Editing an antibody Fv against a YrhB domain-containing protein

The target is a YrhB domain-containing protein from Comamonadaceae, possibly just one domain of it: MTITRNEATALVQSTVNQLASAAGDVFLIQPEFTVEVANGWVFFYNSEEFVRTGEPSAALAGNGPIFVTLEGKVHALATHTSWEKQLASL

The starting antibody Fv is: VH: QVQLVQSGSELKKPGASVKVSCKASGYTFTEYFMHWVRQAPGQGLEWMGWINTDDGEPTYADDFKGRFVFSLDTSVSTAYLQISSLKAEDTAVYYCARATSEPGSLAYWGQGTLVTVSS VL: DIVMTQSPLSLPVTPGEPASISCKSSQSLYFHQLHRDLLAWYLQKPGQSPQLLIYWASRRASGVPDRFSGSGSGTDFTLKISRVEAEDVGVYYCKQGLRGNAFGQGTKLEIK

Predicted structure:
């Protein structure tokens, strides 16, 4: 059963909310940067302050992208290797 | 087969309002932001902003905060640009454009709508 | 707000010759989580809507001839046409997509 892009976005926002709570911060998905791939989507997020203001000092470090499959499986990716290489190893 | 079809040209007097439509087809309308771009006669392209077609939240470039309003009717897959209190300098072609699946690019463009503001 | 500066603004070219257009941004366009520069190039032919030529600084859009190539990173980008054809006449724009969007001023390519 395949999910839609908007359904995948909702799954990622839930994941991102958990990360933000652990950091004592508020994180938002940047849907304008979502990449479509053959078997799902790659999402990007940042702090609410950075998303709203663009101030470089508010930008997160270590905020790896999040891959969601067409089946709704969520994979948090690392920042140190490109998302393309990480998808290839899954 | 992504298509963006805009409403026809408009001739308006200063102080009037105009509403340009952009009807989308060939894709799921609510999954991609819609962008608006202005081009005054003989001038370059100016990005006006975008609207998130899922929740209807607009973002405007600084020069377009005020008299310019983006809106949607998702039931007919249509985005709108409304310009109030028209001025002569609003004379331009207005384009809608949709992002690709690759961020940072606009691959799909409407045919443009000429709005002429003249007394 | 990221300012995009193109040069030259006017580019007369003899058919069959190469052409090169420079685009500079006031800030880096590198999106580190994507490992890409969010720089695109567009051509607006006379009387037409803009068309996407290049995205991510160097990737050709679908259907774009391979005589068009993009290069550069960070703040300095170049569009090259290896052999200009009559159909290449129009105005070329670069555009950043990292912080909202902003176009360069345009470069008008003409056959001389």
């Amino acid at each position: 059963m395949t999910i839609t892009r908007n359904e995948a976005t909702a799954l990622v926002q839930s994941t991102v909310n958990q990360l933000a709570s652990a950091a004592g911060d508020v994180f938002l998905i940047q849907p304008e940067f979502t990449v479509e791939v053959a078997n799902g989507w790659v999402f990007f997020y940042n702090s609410e302050e950075f998303v709203r203001t663009g101030e470089p000092s508010a930008a997160l470090a270590g905020n790896g992208p999040i891959f969601v499959t067409l089946e709704g499986k969520v994979h948090a990716l690392a920042t140190h290797t490109s998302w393309e290489k990480q998808l290839a190893s899954l | 087969q992504v298509q963006l079809v805009q409403s026809g040209s408009e001739l308006k007097k200063p102080g009037a309002s105009v509403k340009v439509s952009c009807k989308a087809s060939g894709y799921t309308f609510t999954e991609y932001f819609m962008h608006w771009v202005r081009q005054a006669p003989g001038q370059g392209l100016e990005w006006m902003g975008w609207i998130n077609t899922d929740d209807g939240e607009p973002t405007y470039a600084d020069d377009f905060k005020g008299r310019f309003v983006f809106s949607l009717d998702t039931s007919v897959s249509t985005a709108y640009l409304q310009i109030s209190s028209l001025k002569a300098e609003d004379t331009a072609v207005y384009y809608c454009a949709r992002a690709t699946s690759e961020p940072g690019s606009l691959a799909y463009w409407g045919q443009g709508t000429l709005v002429t503001v003249s007394s | 707000d990221i300012v995009m500066t193109q040069s030259p603004l006017s580019l007369p070219v003899t058919p069959g010759e190469p052409a090169s257009i420079s685009c500079k941004s006031s800030q880096s366009l590198y999106f580190h989580q994507l490992h890409r520069d969010l720089l695109a190039w567009y051509l607006q032919k006379p009387g037409q809507s803009p068309q996407l030529l290049i995205y991510w600084a160097s990737r050709r859009a679908s259907g774009v001839p391979d005589r068009f190539s993009g290069s550069g990173s960070g703040t300095d980008f170049t569009l090259k046409i290896s052999r200009v054809e009559a159909e290449d006449v129009g105005v070329y724009y670069c555009k950043q997509g990292l912080r909202g969007n902003a176009f360069g001023q345009g470069t008008k390519l003409e056959i001389k």

Numbering runs sequentially along each chain and follows no antibody scheme. Every structure and outcome here is computed from models of the interface, and none is measured.

The site centers on a hydrophobic patch formed by target Phe33, Val35 and Phe44, which the antibody covers with CDR-H3 and CDR-L1. The heavy chain also reaches target Arg5, Asn6, Pro31, Glu32 and Glu36, while the light chain extends to target Asn63, Ser82, Trp83 and Glu84. A script picks the edits, and each trial is compared with the parent sequence, meaning the best design so far.

Trial 1 combines heavy-chain p.Asp54Thr and p.Ser101Ala. Asp54, in CDR-H2, hydrogen bonds to target Asn6. Ser101, in CDR-H3, rests against target Glu36 and shares a backbone hydrogen bond with it. The pair outperforms in silico and is carried forward. Thr54 only grazes target Asn6, which heavy-chain Glu31 now packs against, and Ala101 keeps serine's contacts, as expected for a bond that needs no hydroxyl. Shedding a charge near an acidic surface may help, but neither edit can be credited alone.

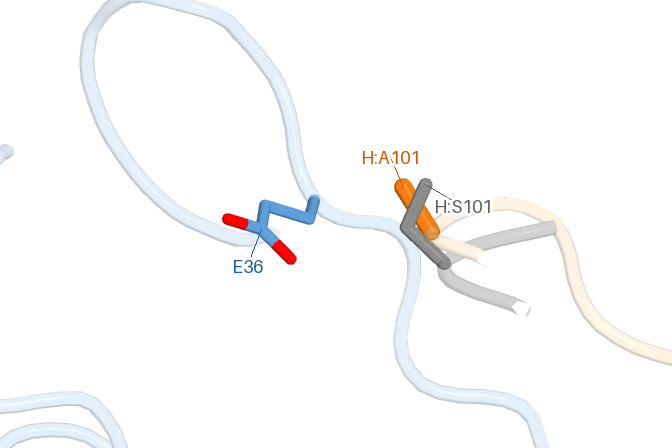
Heavy-chain p.Ser101Ala beside target Glu36, with the old side chain gray, the new one orange and the target blue. In every panel, a dashed line is a polar contact in that particular model; the text follows the consensus of the predictions, so the two can differ.

Trial 2 pairs heavy-chain p.Glu31Leu with light-chain p.Leu38Arg. Glu31, in CDR-H1, lies against target Arg5 and Asn6 and hydrogen bonds to their backbone, while Leu38, in CDR-L1, touches target Phe33. Predicted affinity falls sharply. The variant cannot be placed reliably on the target, so its contacts are unknown. Losing a polar anchor and putting a charge against an aromatic patch are both plausible causes.

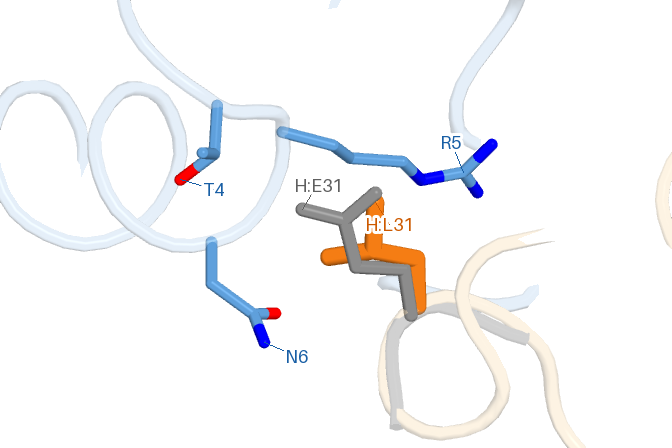
Heavy-chain p.Glu31Leu, overlaid on the parent's pose, with target Thr4, Arg5 and Asn6.

Trial 3 makes light-chain p.Ala61Tyr in CDR-L2, where alanine has no consistent contact with the target. Computed binding stays about level. Tyrosine finds no partner either, probably because the position is too far from the site.

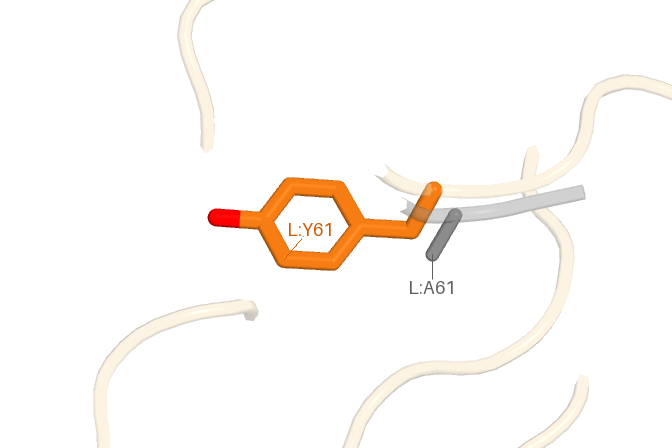
Light-chain p.Ala61Tyr, with no target residue near enough to draw.

Trial 4 makes heavy-chain p.Pro103Leu in CDR-H3, where proline sits on target Phe33 and Val35. The modelled interface deteriorates badly. Leucine keeps those partners and adds target Phe44, but heavy-chain Glu31 loses its hydrogen bonds to the backbone of target Arg5 and Asn6. It instead forms a salt bridge with target Arg5 and approaches the like charge of target Glu36. A bulkier, less rigid residue may shift how the heavy chain sits, costing more than the added packing returns.

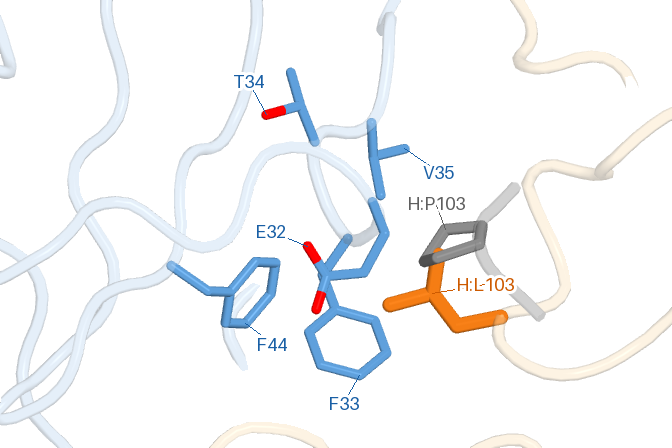
Heavy-chain p.Pro103Leu among target Glu32, Phe33, Thr34, Val35 and Phe44.

Trial 5 brings heavy-chain p.Glu31Asp and light-chain p.Leu38Tyr, changing the glutamate that holds target Arg5 and Asn6 and the leucine on target Phe33. The modelled interaction gets much weaker. Asp31 still touches target Arg5 and bonds to it through its own main chain, but the side-chain bonds to the target backbone disappear, as does heavy-chain Tyr32's packing there. Tyr38 stays on target Phe33, and some packing is gained nearby. Aspartate is probably too short for glutamate's job, though tyrosine may share the blame.

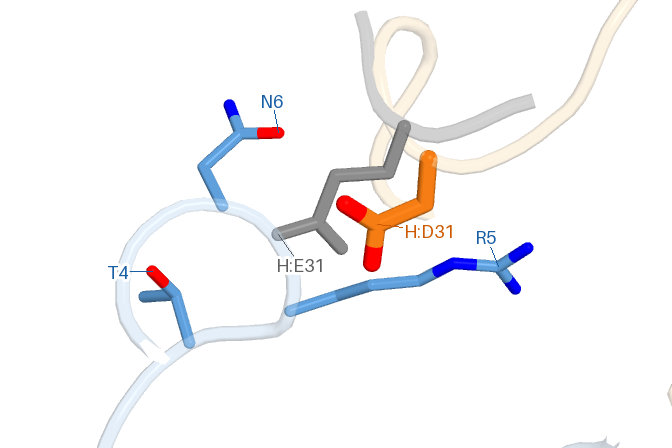
Heavy-chain p.Glu31Asp near target Thr4, Arg5 and Asn6.

Trial 6 makes heavy-chain p.Glu31Leu alone, replacing the carboxylate that bonds to the backbone of target Arg5 and Asn6. Computed binding goes down steeply, again without a trustworthy placement. This edit is therefore enough for a large loss, most likely because leucine's side chain cannot accept hydrogen bonds. The separate effect of light-chain p.Leu38Arg remains unknown.

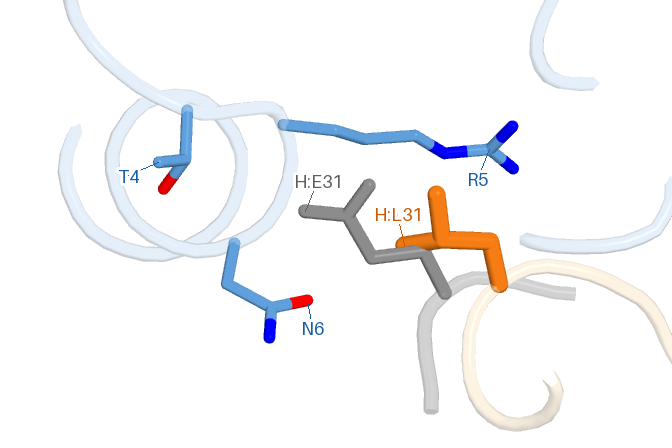
Heavy-chain p.Glu31Leu with target Thr4, Arg5 and Asn6.

Trial 7 introduces light-chain p.Gly97Ala in CDR-L3, where glycine just brushes target Phe33. Predicted affinity is essentially unchanged. Alanine's contact is equally faint, so the methyl group seems to fit without burying anything useful.

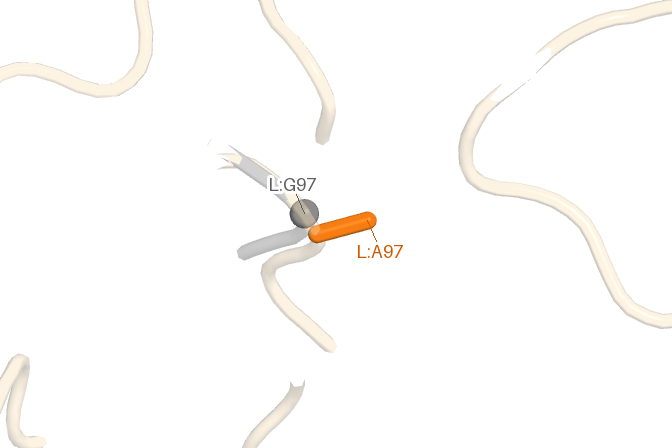
Light-chain p.Gly97Ala, with no target residue within drawing range.

Trial 8 makes heavy-chain p.Phe33Leu in CDR-H1, where the ring lies against target Pro31 and Glu32. Predicted affinity rises, and this variant becomes the parent sequence. Leucine touches the same residues, so the contacts do not explain the gain. One possibility is that a smaller aliphatic side chain fits this helical stretch more comfortably than a flat ring.

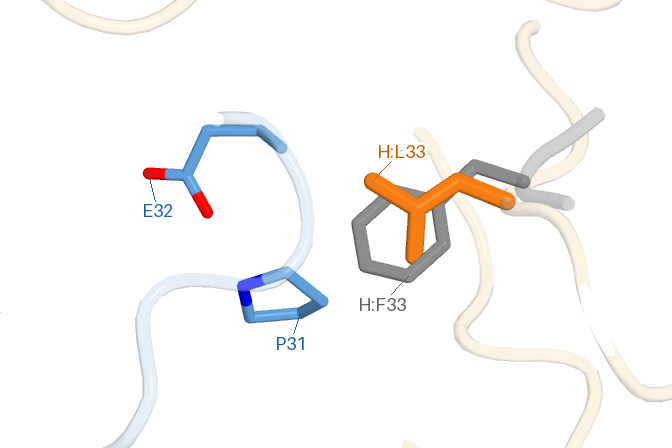
Heavy-chain p.Phe33Leu beside target Pro31 and Glu32.

Trial 9 applies heavy-chain p.Glu102Ser to a CDR-H3 residue with no lasting target contact. The variant matches the parent sequence in silico and is not kept. Serine is also unengaged. Light-chain Trp56 now meets target Trp83 and light-chain Arg59 forms a salt bridge with target Glu84, but these peripheral additions appear to count for little.

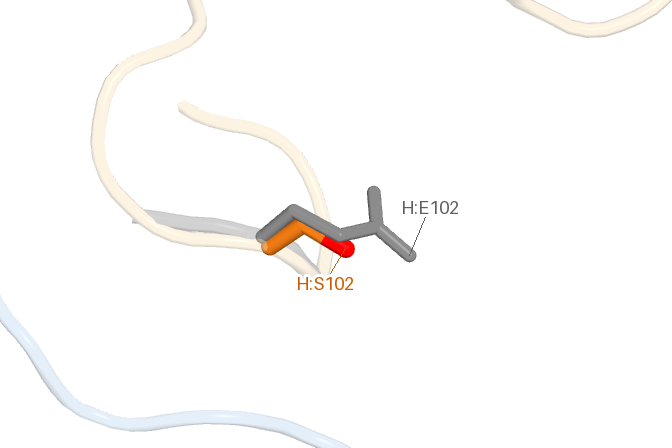
Heavy-chain p.Glu102Ser, with no target residue close enough to show.

Trial 10 makes light-chain p.Arg36Lys in CDR-L1, where arginine forms a salt bridge with target Glu84. The modelled interaction holds steady. Lysine preserves the bridge, and light-chain Arg59 also pairs with that glutamate. Either positive side chain seems able to serve here.

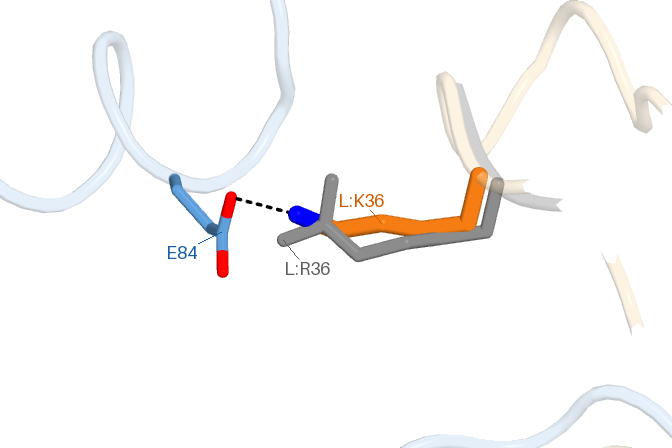
Light-chain p.Arg36Lys with target Glu84.

Trial 11 introduces light-chain p.Phe31Leu in CDR-L1, where the ring contacts target Phe33 and Phe44. Computed binding hardly moves. Leucine reaches only target Phe33, and light-chain Gln33 loses a hydrogen bond to the backbone of target Asn63. Meanwhile, light-chain His35 bonds to the backbone of target Thr79 and touches target Thr81, so the loop's gains may offset its losses.

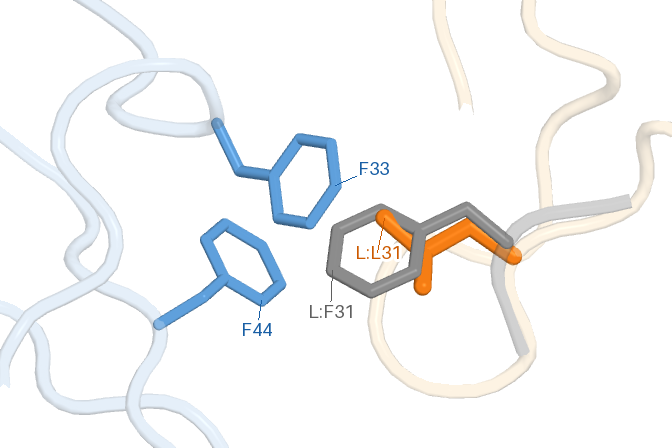
Light-chain p.Phe31Leu beside target Phe33 and Phe44.

Trial 12 combines the heavy-chain reversion p.Ala101Ser with light-chain p.Arg36Lys. The alanine pairs backbone to backbone with target Glu36, and the arginine bridges to target Glu84. Predicted affinity remains about the same, so the parent sequence stands. Both interactions survive, and light-chain Arg59 again reaches target Glu84. Serine and alanine look interchangeable, which hints, without proving it, that heavy-chain p.Asp54Thr matters more in trial 1.

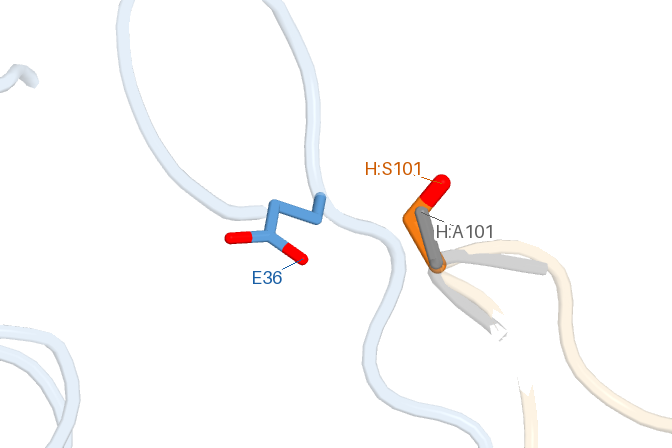
Heavy-chain p.Ala101Ser with target Glu36.

Trial 13 makes light-chain p.Leu98Ile in CDR-L3, where leucine skims target Phe33. The modelled interface is about as good as before. Isoleucine is just as marginal, which probably explains why moving the branch point has little effect.

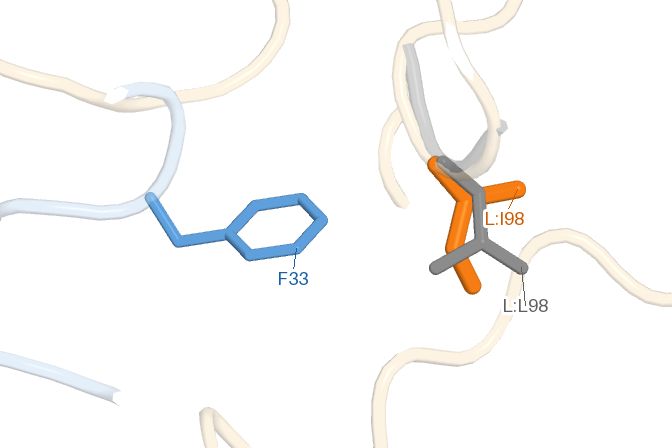
Light-chain p.Leu98Ile near target Phe33.

Trial 14 pairs heavy-chain p.Leu33Tyr with light-chain p.Arg99Val. The leucine rests on target Pro31 and Glu32, while the CDR-L3 arginine lightly touches target Phe50, Thr53 and Gly54. This variant underperforms in silico. Tyrosine keeps target Pro31 but loses Glu32, and valine makes no regular contact. Light-chain Trp56 and Arg59 pick up target Val35 and Glu84, respectively, without making up the difference. A poorer fit for rings would agree with trial 8, although removing the arginine could also contribute.

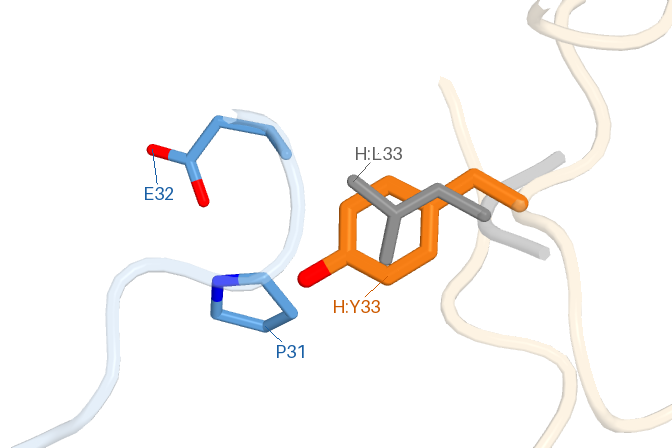
Heavy-chain p.Leu33Tyr beside target Pro31 and Glu32.

Trial 15 combines heavy-chain p.Glu31Asp with light-chain p.Leu34Ala. The glutamate grips target Arg5 and Asn6. The CDR-L1 leucine lies against target Phe44 and Trp83, and its backbone hydrogen bonds to that tryptophan. Computed binding goes down. Aspartate's side chain again misses the target backbone, and alanine retains only target Phe44. Light-chain His35 gains a bond to target Thr79 as light-chain Gln33 loses its bond to target Asn63. Both shortened side chains give up contacts, so either could be responsible.

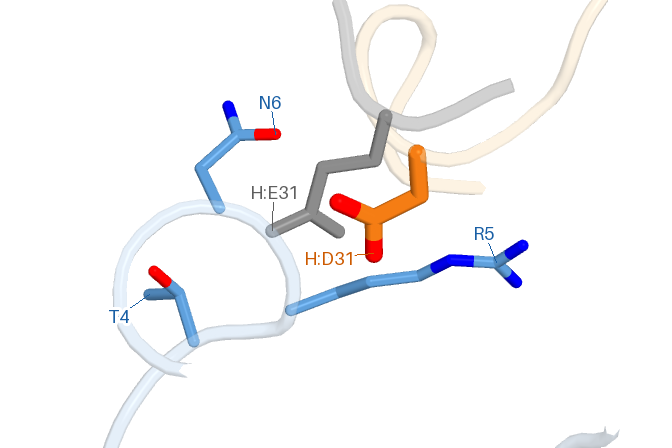
Heavy-chain p.Glu31Asp with target Thr4, Arg5 and Asn6.

Trial 16 brings heavy-chain p.Leu33Trp and p.Gly104Arg. The leucine contacts target Pro31 and Glu32, and the CDR-H3 glycine only just reaches that glutamate. Predicted affinity falls a long way. Yet tryptophan keeps leucine's partners, and arginine packs against target Glu32 and Phe33, forming a salt bridge with the former. The light chain gains contacts with target Val35 and Glu84 and loses its bond to target Asn63. These contacts do not account for so large a drop, though crowding by two big side chains around target Glu32 might.

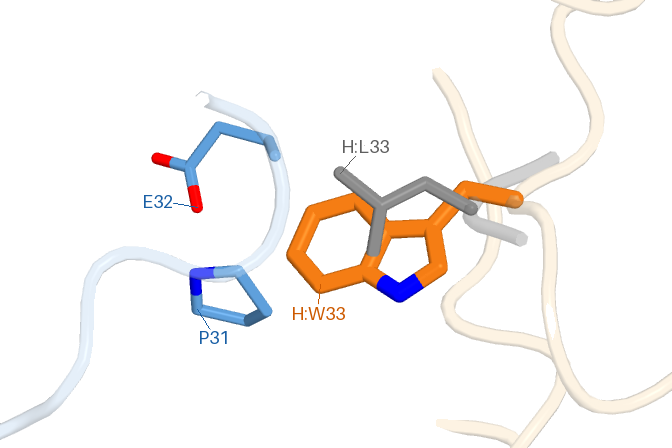
Heavy-chain p.Leu33Trp beside target Pro31 and Glu32.

Trial 17 makes heavy-chain p.Thr30Val in CDR-H1, where threonine hydrogen bonds to target Asn6. The modelled interaction is about as strong as before, and the edit is not kept. Valine has a similar shape but no hydroxyl, and it only brushes the asparagine. That bond seems dispensable, perhaps because water can replace it at the rim.

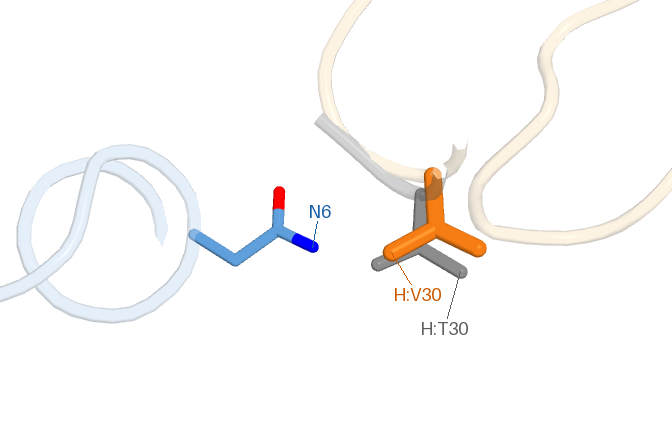
Heavy-chain p.Thr30Val near target Asn6.

The best design overall comes from trial 8, with heavy-chain p.Phe33Leu, p.Asp54Thr and p.Ser101Ala and an unchanged light chain. It outperforms the start in silico, and its interface is confidently predicted. Its sequence is: VH: QVQLVQSGSELKKPGASVKVSCKASGYTFTEYLMHWVRQAPGQGLEWMGWINTTDGEPTYADDFKGRFVFSLDTSVSTAYLQISSLKAEDTAVYYCARATAEPGSLAYWGQGTLVTVSS VL: DIVMTQSPLSLPVTPGEPASISCKSSQSLYFHQLHRDLLAWYLQKPGQSPQLLIYWASRRASGVPDRFSGSGSGTDFTLKISRVEAEDVGVYYCKQGLRGNAFGQGTKLEIK

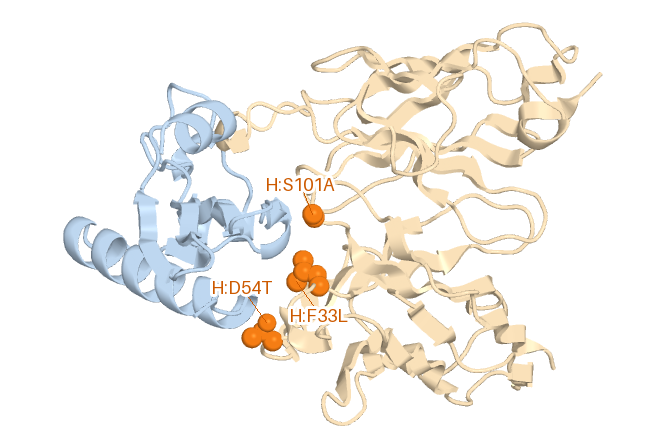
The whole final complex, with the target pale blue, the antibody pale orange and the side chains that differ from the start as orange spheres.

Against this target, the predictions most clearly favor glutamate at heavy-chain position 31, long enough to hydrogen bond to the backbone of target Arg5 and Asn6, and proline at heavy-chain 103, seated on target Phe33 and Val35. At heavy-chain 33, facing target Pro31 and Glu32, they prefer leucine to phenylalanine. Either alanine or serine supports the backbone pairing of heavy-chain 101 with target Glu36, and threonine at heavy-chain 54 may help.

On the light-chain side, the favored model covers the target's aromatic residues with hydrophobic side chains at positions 31, 34 and 38, and offers target Glu84 a positive charge from position 36. The case for leucine at light-chain 34 and 38 is tentative, because both change only alongside heavy-chain Glu31.

The predictions argue against shortening that glutamate or making it hydrophobic, against leucine at heavy-chain 103, and probably against bulky residues around target Glu32. Edits at the fringe change computed binding little, and extra contacts are no guarantee of a better modelled interface.